Designing a nanobody against a DUF2835 domain-containing protein

The target, a DUF2835 domain-containing protein from a Halieaceae bacterium: MAHSIFSISLTTRQILPFYEGSKHRIVVKTERGTTISLPWSVLQPYVTDSGLTGSFVITYDAAGKWKEMRKL

The starting nanobody: EVQLQASGGGLVQAGGSLRLSCAASGSNIEILKTAWYRQSPGKERELVAKSSGGRTDYADSVKGRFTISNDAAKNTVDLQMNSLKPEDTAVYYCNARLYVEDPERDRFRSVWGQGTQVTVSS

Folding the sequences together gives this model.
Amino acid sequence: MAHSIFSISLTTRQILPFYEGSKHRIVVKTERGTTISLPWSVLQPYVTDSGLTGSFVITYDAAGKWKEMRKL
Amino acid sequence: EVQLQASGGGLVQAGGSLRLSCAASGSNIEILKTAWYRQSPGKERELVAKSSGGRTDYADSVKGRFTISNDAAKNTVDLQMNSLKPEDTAVYYCNARLYVEDPERDRFRSVWGQGTQVTVSS
Repeated sequence: MAHSIFSISLTTRQILPFYEGSKHRIVVKTERGTTISLPWSVLQPYVTDSGLTGSFVITYDAAGKWKEMRKL
Repeated sequence: EVQLQASGGGLVQAGGSLRLSCAASGSNIEILKTAWYRQSPGKERELVAKSSGGRTDYADSVKGRFTISNDAAKNTVDLQMNSLKPEDTAVYYCNARLYVEDPERDRFRSVWGQGTQVTVSS
């Protein structure tokens, strides 16, 4: 099953544009060096009071469409 | 410590209006997301209205009758309730996601206000 892994670290200030509505997507770089554009809504549940820091795995279906994302 | 203070509830006749208000206390804060929930006895708390990034969203049961708004200068969140029905009777709770500026470290905070009773008589 195909997957992508990425790590991310955002401060509370870097997250503000998503609350203000000026940004809705974020570009991340995977461990293999490719870039992926994600809707902010998939990362929002992982935001803490101090920002967002973590590693994530995305799995894809057979058609190559995003299926799910999970925090490692 | 940051708090939300809710007010504006009471008893009103069916067809009437009420305006609920929720004020955030504290300095160096910014309201990021707001919501109003309600809970009737024996039922789960349900979302009534929410606002984030200039977008608003409402439960189907209140669309066209309720309006959520905020005032960044006053740090308040309001719920204007028009055309009230007996089924709107509930305890209403406000919730906010805040950005708190601090010289050492800025933080997010999520806070709830106290419930305010709304009773709509026929």

The site on the target combined a helical surface, bearing Thr12, Arg13, Ile15, Leu16, Tyr19 and Glu20, with a loop spanning Val47 to Asp49. The binder surrounded target Tyr19 with Leu32 and Lys33 from CDR1, Gly53 from CDR2, and Arg97 and Phe108 from CDR3. Residues are numbered sequentially along each chain, and every edit was made to the binder, starting from the incumbent, the best design so far. All structures and interface outcomes were computed, not measured.

Trial 1. With arginine 97 to asparagine and aspartate 106 to tyrosine, the binder was predicted to grip the target far less tightly. Arg97 had packed against and hydrogen-bonded to target Tyr19 while forming a salt bridge with target Asp49, and Asp106 had paired with target Arg13. No reliable pose emerged, plausibly because both charge pairs were removed.

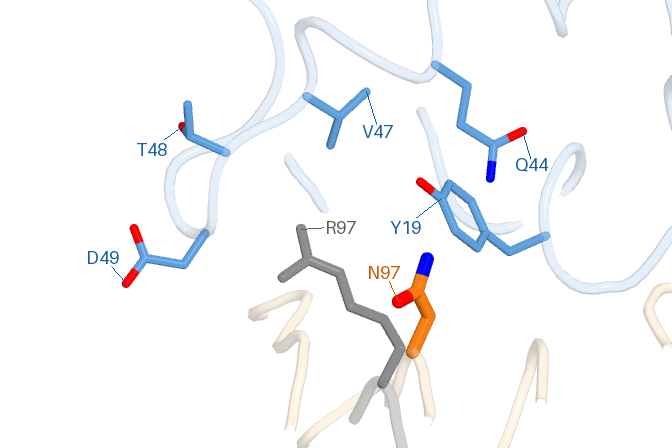
Arginine 97 to asparagine, with the old side chain in gray, the new in orange, and target residues including Tyr19 and Asp49 in blue. These views use one predicted model apiece and draw its polar contacts as dashes; the text goes by what most predictions agree on, which may be fewer bonds.

Trial 2. The predicted outcome of arginine 97 to tyrosine and phenylalanine 108 to tyrosine for engagement of the target was a large loss. Phe108 had nestled among target Thr12, Ile15, Tyr19, Val47 and Asp49, sharing a backbone hydrogen bond with the last. The variant could not be placed with confidence. A hydroxyl may suit that largely nonpolar pocket poorly, and Tyr97 offered no positive charge.

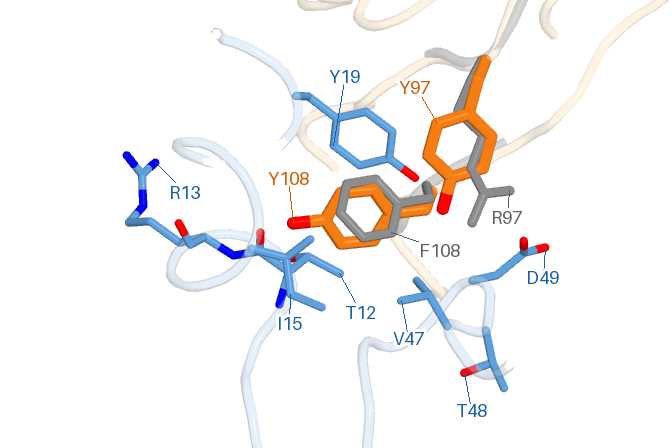
Phenylalanine 108 to tyrosine and arginine 97 to tyrosine, overlaid on the incumbent's pose near target Ile15, Tyr19 and Asp49.

Trial 3. Changing arginine 55 to glutamate, tyrosine 99 to arginine, phenylalanine 108 to tryptophan and arginine 109 to valine was expected to compromise binding severely. Tyr99 had rested on target Thr12 and Leu16, Arg109 had paired with target Asp49, and Arg55 had only grazed target His24. Lost packing, lost charge or crowding at position 108 could each explain why no dependable pose remained.

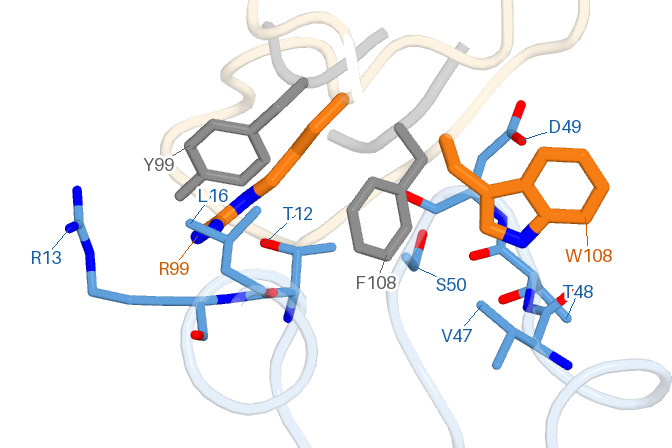
Phenylalanine 108 to tryptophan and tyrosine 99 to arginine, overlaid on the incumbent's pose near target Thr12, Leu16 and Val47.

Trial 4. The form carrying tyrosine 99 to phenylalanine and phenylalanine 108 to asparagine was predicted to grip far less tightly. Its placement was uncertain. Position 99 kept a ring for target Thr12 and Leu16, so the likelier cause was small, polar Asn108 failing to fill the pocket.

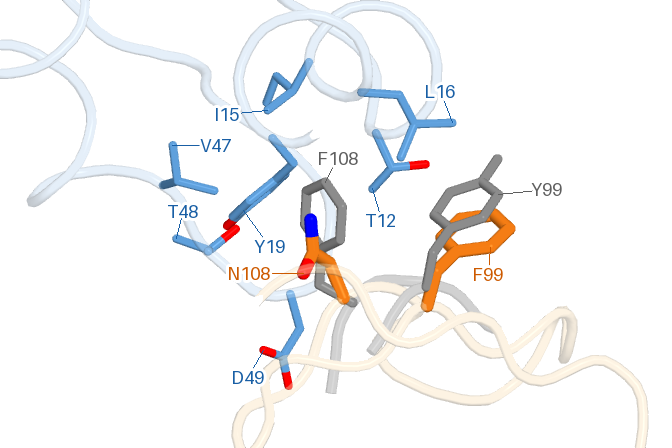
Phenylalanine 108 to asparagine and tyrosine 99 to phenylalanine, overlaid on the incumbent's pose near target Ile15, Leu16 and Tyr19.

Trial 5. The computed outcome of glycine 53 to serine, arginine 55 to lysine, arginine 107 to glutamine and phenylalanine 108 to arginine was a large loss. Both original arginines had been peripheral, whereas Gly53 had shared a backbone hydrogen bond with target Tyr19. No convincing pose appeared, perhaps because that bond was disturbed or a charge at position 108 was costly to bury.

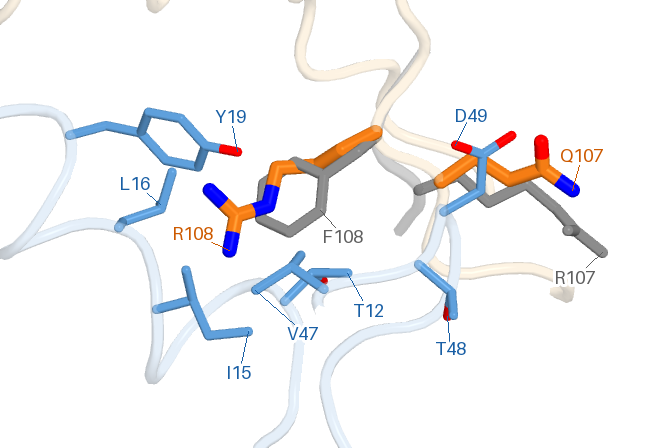
Phenylalanine 108 to arginine and arginine 107 to glutamine, overlaid on the incumbent's pose near target Thr12, Tyr19 and Asp49.

Trial 6. Changing aspartate 57 to glutamate, tyrosine 99 to phenylalanine, aspartate 106 to asparagine and arginine 107 to tyrosine was expected to improve binding. Phe99 packed against target Arg13 as well as Thr12 and Leu16. Asn106 gave up the salt bridge to target Arg13, but binder Glu101 took it over. Position 107 stayed marginal, and position 57 had no lasting contact. The rearrangement around target Arg13 may have helped, and all four edits were carried forward.

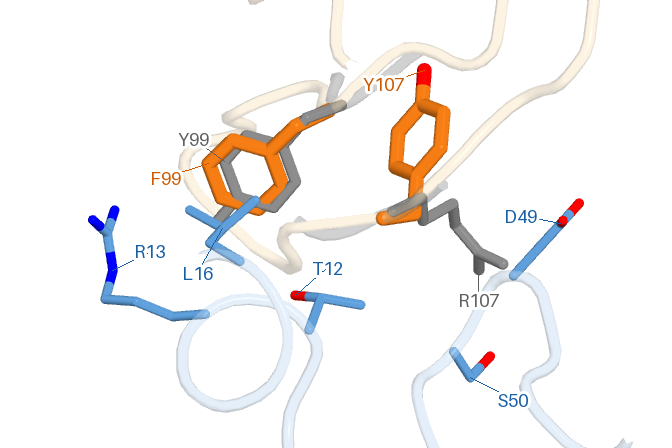
Tyrosine 99 to phenylalanine and arginine 107 to tyrosine, with target Thr12, Arg13, Leu16 and Asp49.

Trial 7. With serine 52 to threonine and phenylalanine 99 to tryptophan, the modelled grip was far weaker. Ser52 had only brushed target Tyr19, while Phe99 had lain against the target helix. The larger ring may not have fitted there, although without a trustworthy pose the branched threonine could not be excluded as a cause.

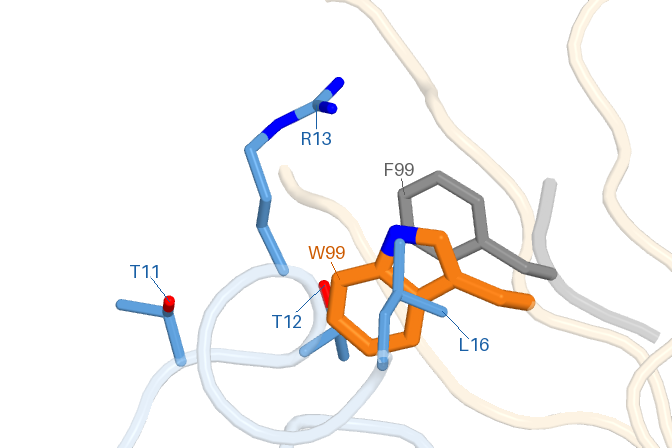
Phenylalanine 99 to tryptophan, overlaid on the incumbent's pose near target Thr12, Arg13 and Leu16.

Trial 8. The predicted outcome of lysine 33 to isoleucine and serine 110 to threonine was an improvement. Ile33 packed against target Tyr19 as the lysine had, and position 110 made no consistent contact in either form. A nonpolar side chain may have covered the ring without the cost of partly burying a charge, though the edits were not tested apart. Both entered the incumbent.

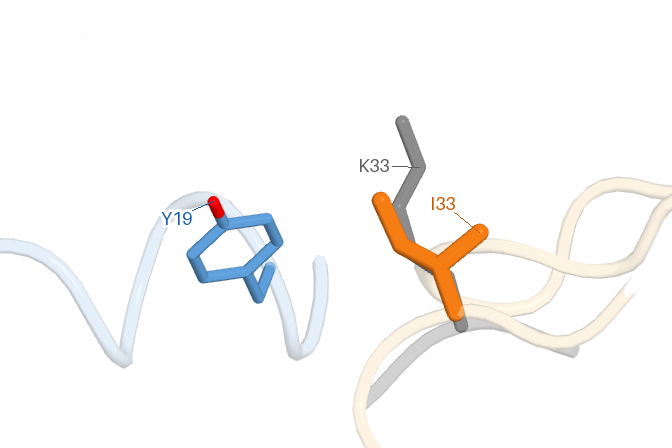
Lysine 33 to isoleucine, beside target Tyr19.

Trial 9. Changing glycine 53 to arginine and arginine 97 to asparagine was expected to compromise binding badly. In this incumbent, Arg97 had hydrogen-bonded to the backbone of target Thr48 besides holding target Tyr19 and Asp49. The variant had no settled pose. Asparagine probably lacked the necessary reach and charge, while Arg53 added bulk where the two backbones met.

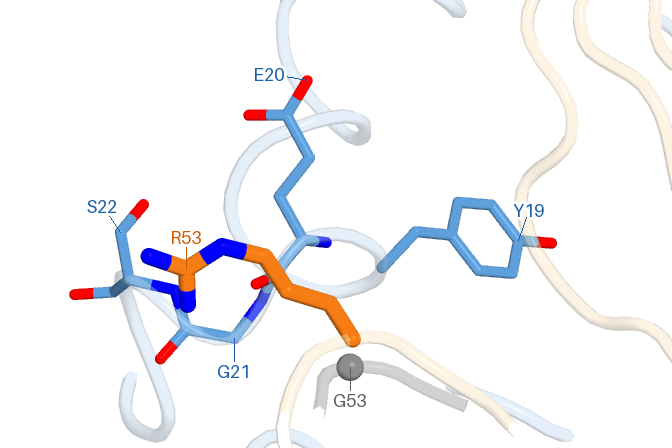
Glycine 53 to arginine, overlaid on the incumbent's pose near target Tyr19, Glu20 and Gly21.

Trial 10. The form carrying phenylalanine 99 to tyrosine, asparagine 106 to aspartate, tyrosine 107 to serine and threonine 110 to serine was predicted to grip far less tightly. It could not be positioned reliably. Of the replaced residues, only Phe99 had packed firmly against the target, and three edits merely restored starting residues. The contacts did not explain so large a loss.

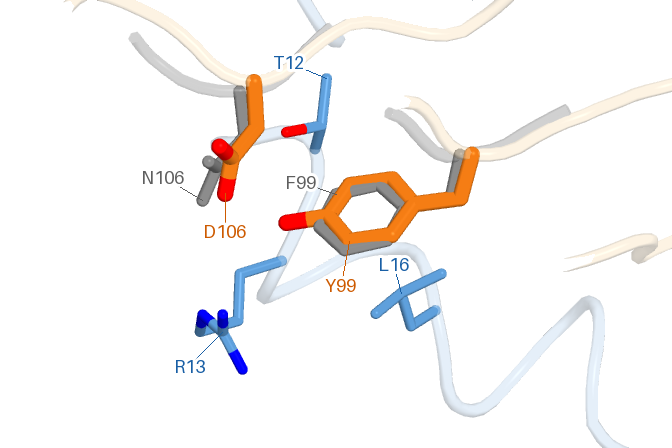
Phenylalanine 99 to tyrosine and asparagine 106 to aspartate, with target Thr12, Arg13 and Leu16.

Trial 11. The computed outcome of glycine 53 to glutamine and phenylalanine 99 to leucine was a large loss. Glutamine may have hindered the backbone's approach to target Tyr19, and leucine offered no flat ring to target Thr12, Arg13 and Leu16. The pose was too uncertain to distinguish these explanations.

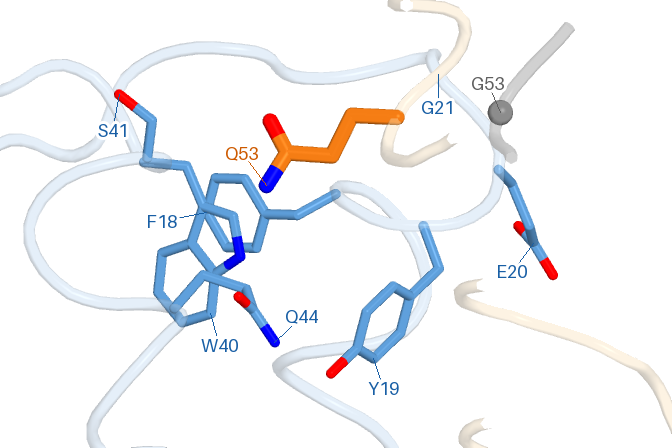
Glycine 53 to glutamine, with target Phe18, Tyr19, Glu20 and Trp40.

Trial 12. Changing isoleucine 33 to leucine, phenylalanine 108 to histidine and arginine 109 to asparagine was expected to compromise binding severely. Leucine was a conservative replacement beside target Tyr19, but histidine brought a smaller, polar ring to the pocket, and Asn109 could not form a salt bridge with target Asp49. Either might account for the lack of a credible pose.

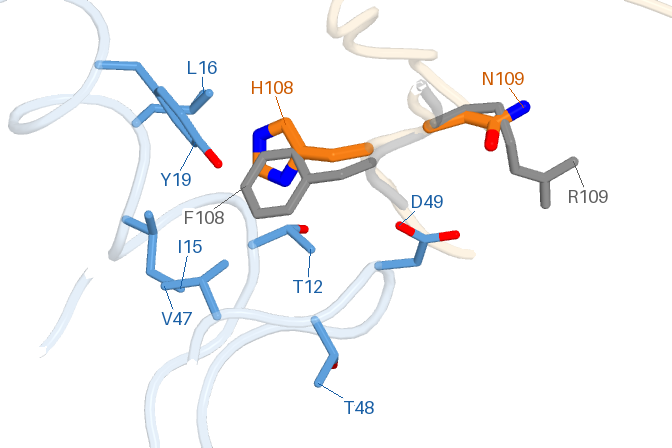
Phenylalanine 108 to histidine and arginine 109 to asparagine, overlaid on the incumbent's pose near target Ile15, Val47 and Asp49.

Trial 13. With arginine 97 to leucine and tyrosine 107 to leucine, the modelled grip was far weaker. No clear binding arrangement emerged. Tyr107 had only skimmed target Thr12 and Asp49, so suspicion fell on Leu97, which could supply neither the hydrogen bond to target Tyr19 nor the charge for target Asp49.

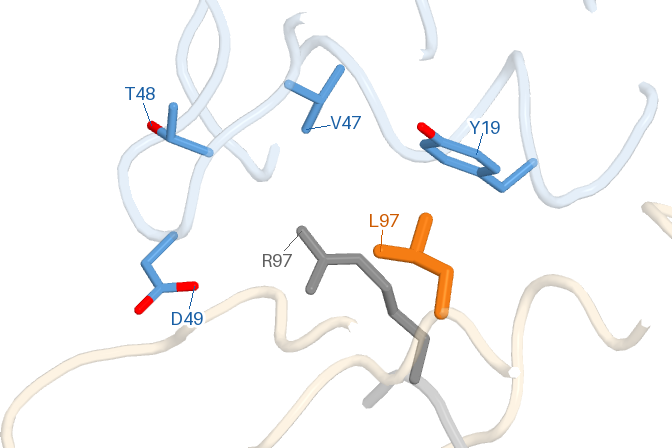
Arginine 97 to leucine, with target Tyr19, Thr48 and Asp49.

Trial 14. The predicted outcome of glutamate 30 to arginine and threonine 56 to isoleucine was an improvement. Glu30 had sat near the like charge of target Glu20, whereas Arg30 formed a salt bridge with it, despite lying close to positive target Arg13. Position 56 had no lasting contact before or after, making the charge reversal the likelier, though unproven, explanation. Both edits were kept.

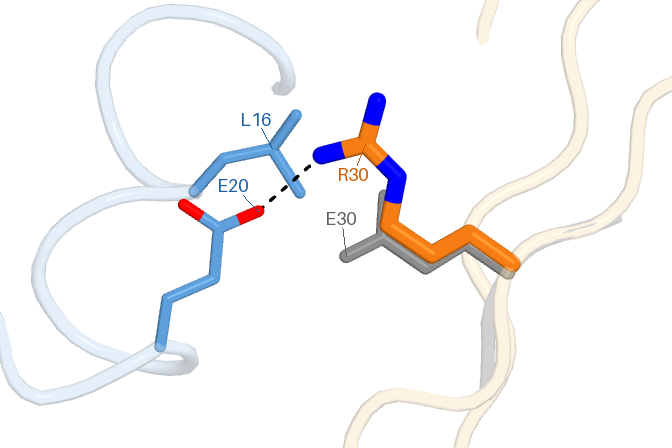
Glutamate 30 to arginine, with target Leu16 and Glu20.

Trial 15. Changing arginine 97 to valine and glutamate 101 to tryptophan was expected to compromise binding greatly. Val97 only grazed target Tyr19, losing the hydrogen bond to it and the salt bridge to target Asp49. Trp101 exchanged the salt bridge to target Arg13 for a faint contact. New packing between binder Arg30 and target Glu20 apparently could not compensate.

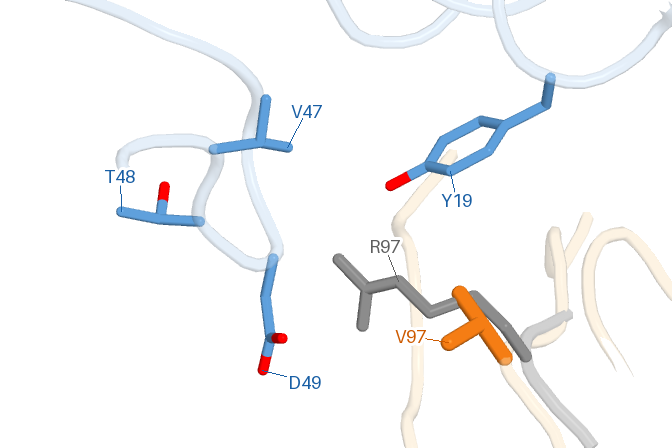
Arginine 97 to valine, with target Tyr19, Val47 and Asp49.

Trial 16. The form carrying glycine 53 to lysine and tyrosine 107 to leucine was predicted to grip less tightly. Lys53 packed against target Tyr19, but the backbone hydrogen bond disappeared. Leu107 now leaned on target Ser50, and binder Asn106 gained a backbone hydrogen bond to target Thr12. A loss despite these additions suggested that glycine's close backbone contact was worth more.

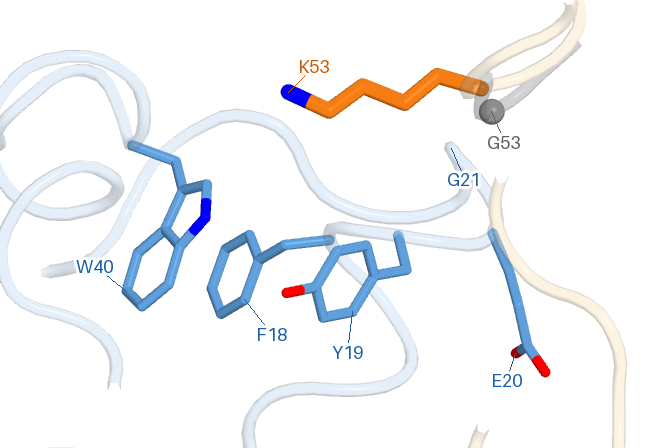
Glycine 53 to lysine, with target Phe18, Tyr19 and Trp40.

Trial 17. The computed outcome of phenylalanine 99 to methionine and phenylalanine 108 to isoleucine was a large loss. Phe99 had covered target Thr12 and Leu16, and Phe108 had filled the pocket between helix and loop. Both replacements were hydrophobic, yet no dependable pose remained, suggesting that ring shape mattered at one or both positions.

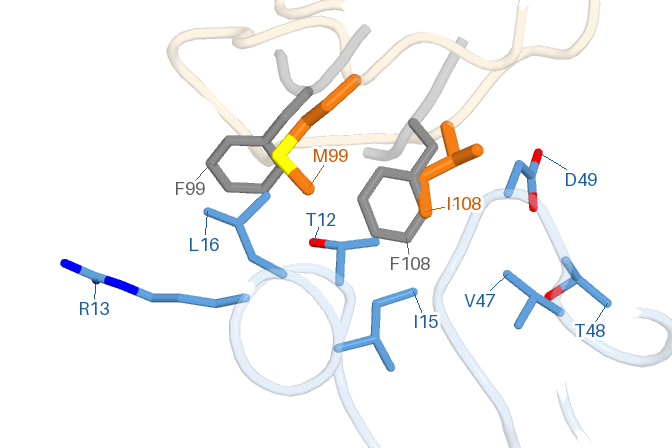
Phenylalanine 108 to isoleucine and phenylalanine 99 to methionine, overlaid on the incumbent's pose near target Thr12, Ile15, Leu16 and Val47.

Trial 18. Changing threonine 34 to serine, serine 52 to glutamate and aspartate 102 to serine was expected to improve binding. Position 52 only brushed target Tyr19 in either form, and the other two never made steady contact, so the contacts did not explain the gain. All three edits were retained.

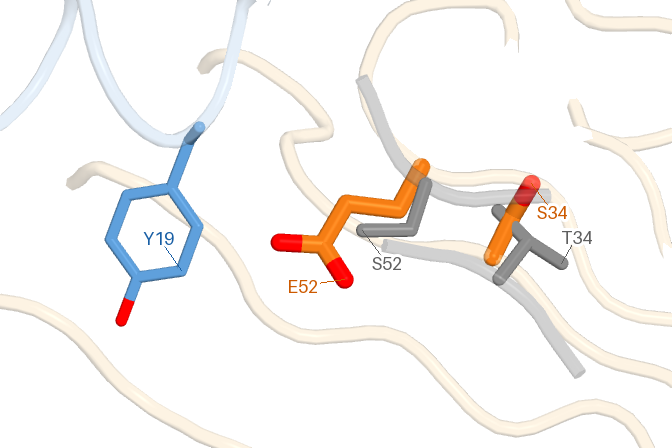
Serine 52 to glutamate and threonine 34 to serine, with target Tyr19.

The design from trial 18 was the best overall: EVQLQASGGGLVQAGGSLRLSCAASGSNIRILISAWYRQSPGKERELVAKSEGGRIEYADSVKGRFTISNDAAKNTVDLQMNSLKPEDTAVYYCNARLFVESPERNYFRTVWGQGTQVTVSS

It combined the edits of trials 6, 8, 14 and 18 and was predicted to engage the target far better than the starting nanobody, although confidence in its modelled interface was moderate.

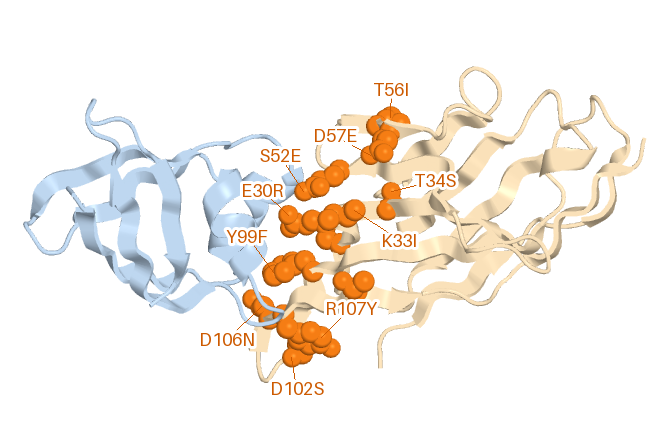
The whole final complex, with the target pale blue, the binder pale orange and side chains that differ from the start as orange spheres.

The predictions favored a binder that enclosed target Tyr19 with nonpolar Leu32 and Ile33, a backbone hydrogen bond from Gly53, and a long, positive Arg97 that also reached target Asp49. They favored phenylalanine both at position 108, between helix and loop, and at position 99, against the helix. Around this core they preferred complementary charges: binder Arg30 for target Glu20, binder Glu101 for target Arg13, and binder Arg109 for target Asp49. They argued against replacing binder Gly53, Arg97 or Phe108, and against tryptophan or a nonaromatic residue at position 99. Every variant with such an edit fared worse, though each also carried other changes.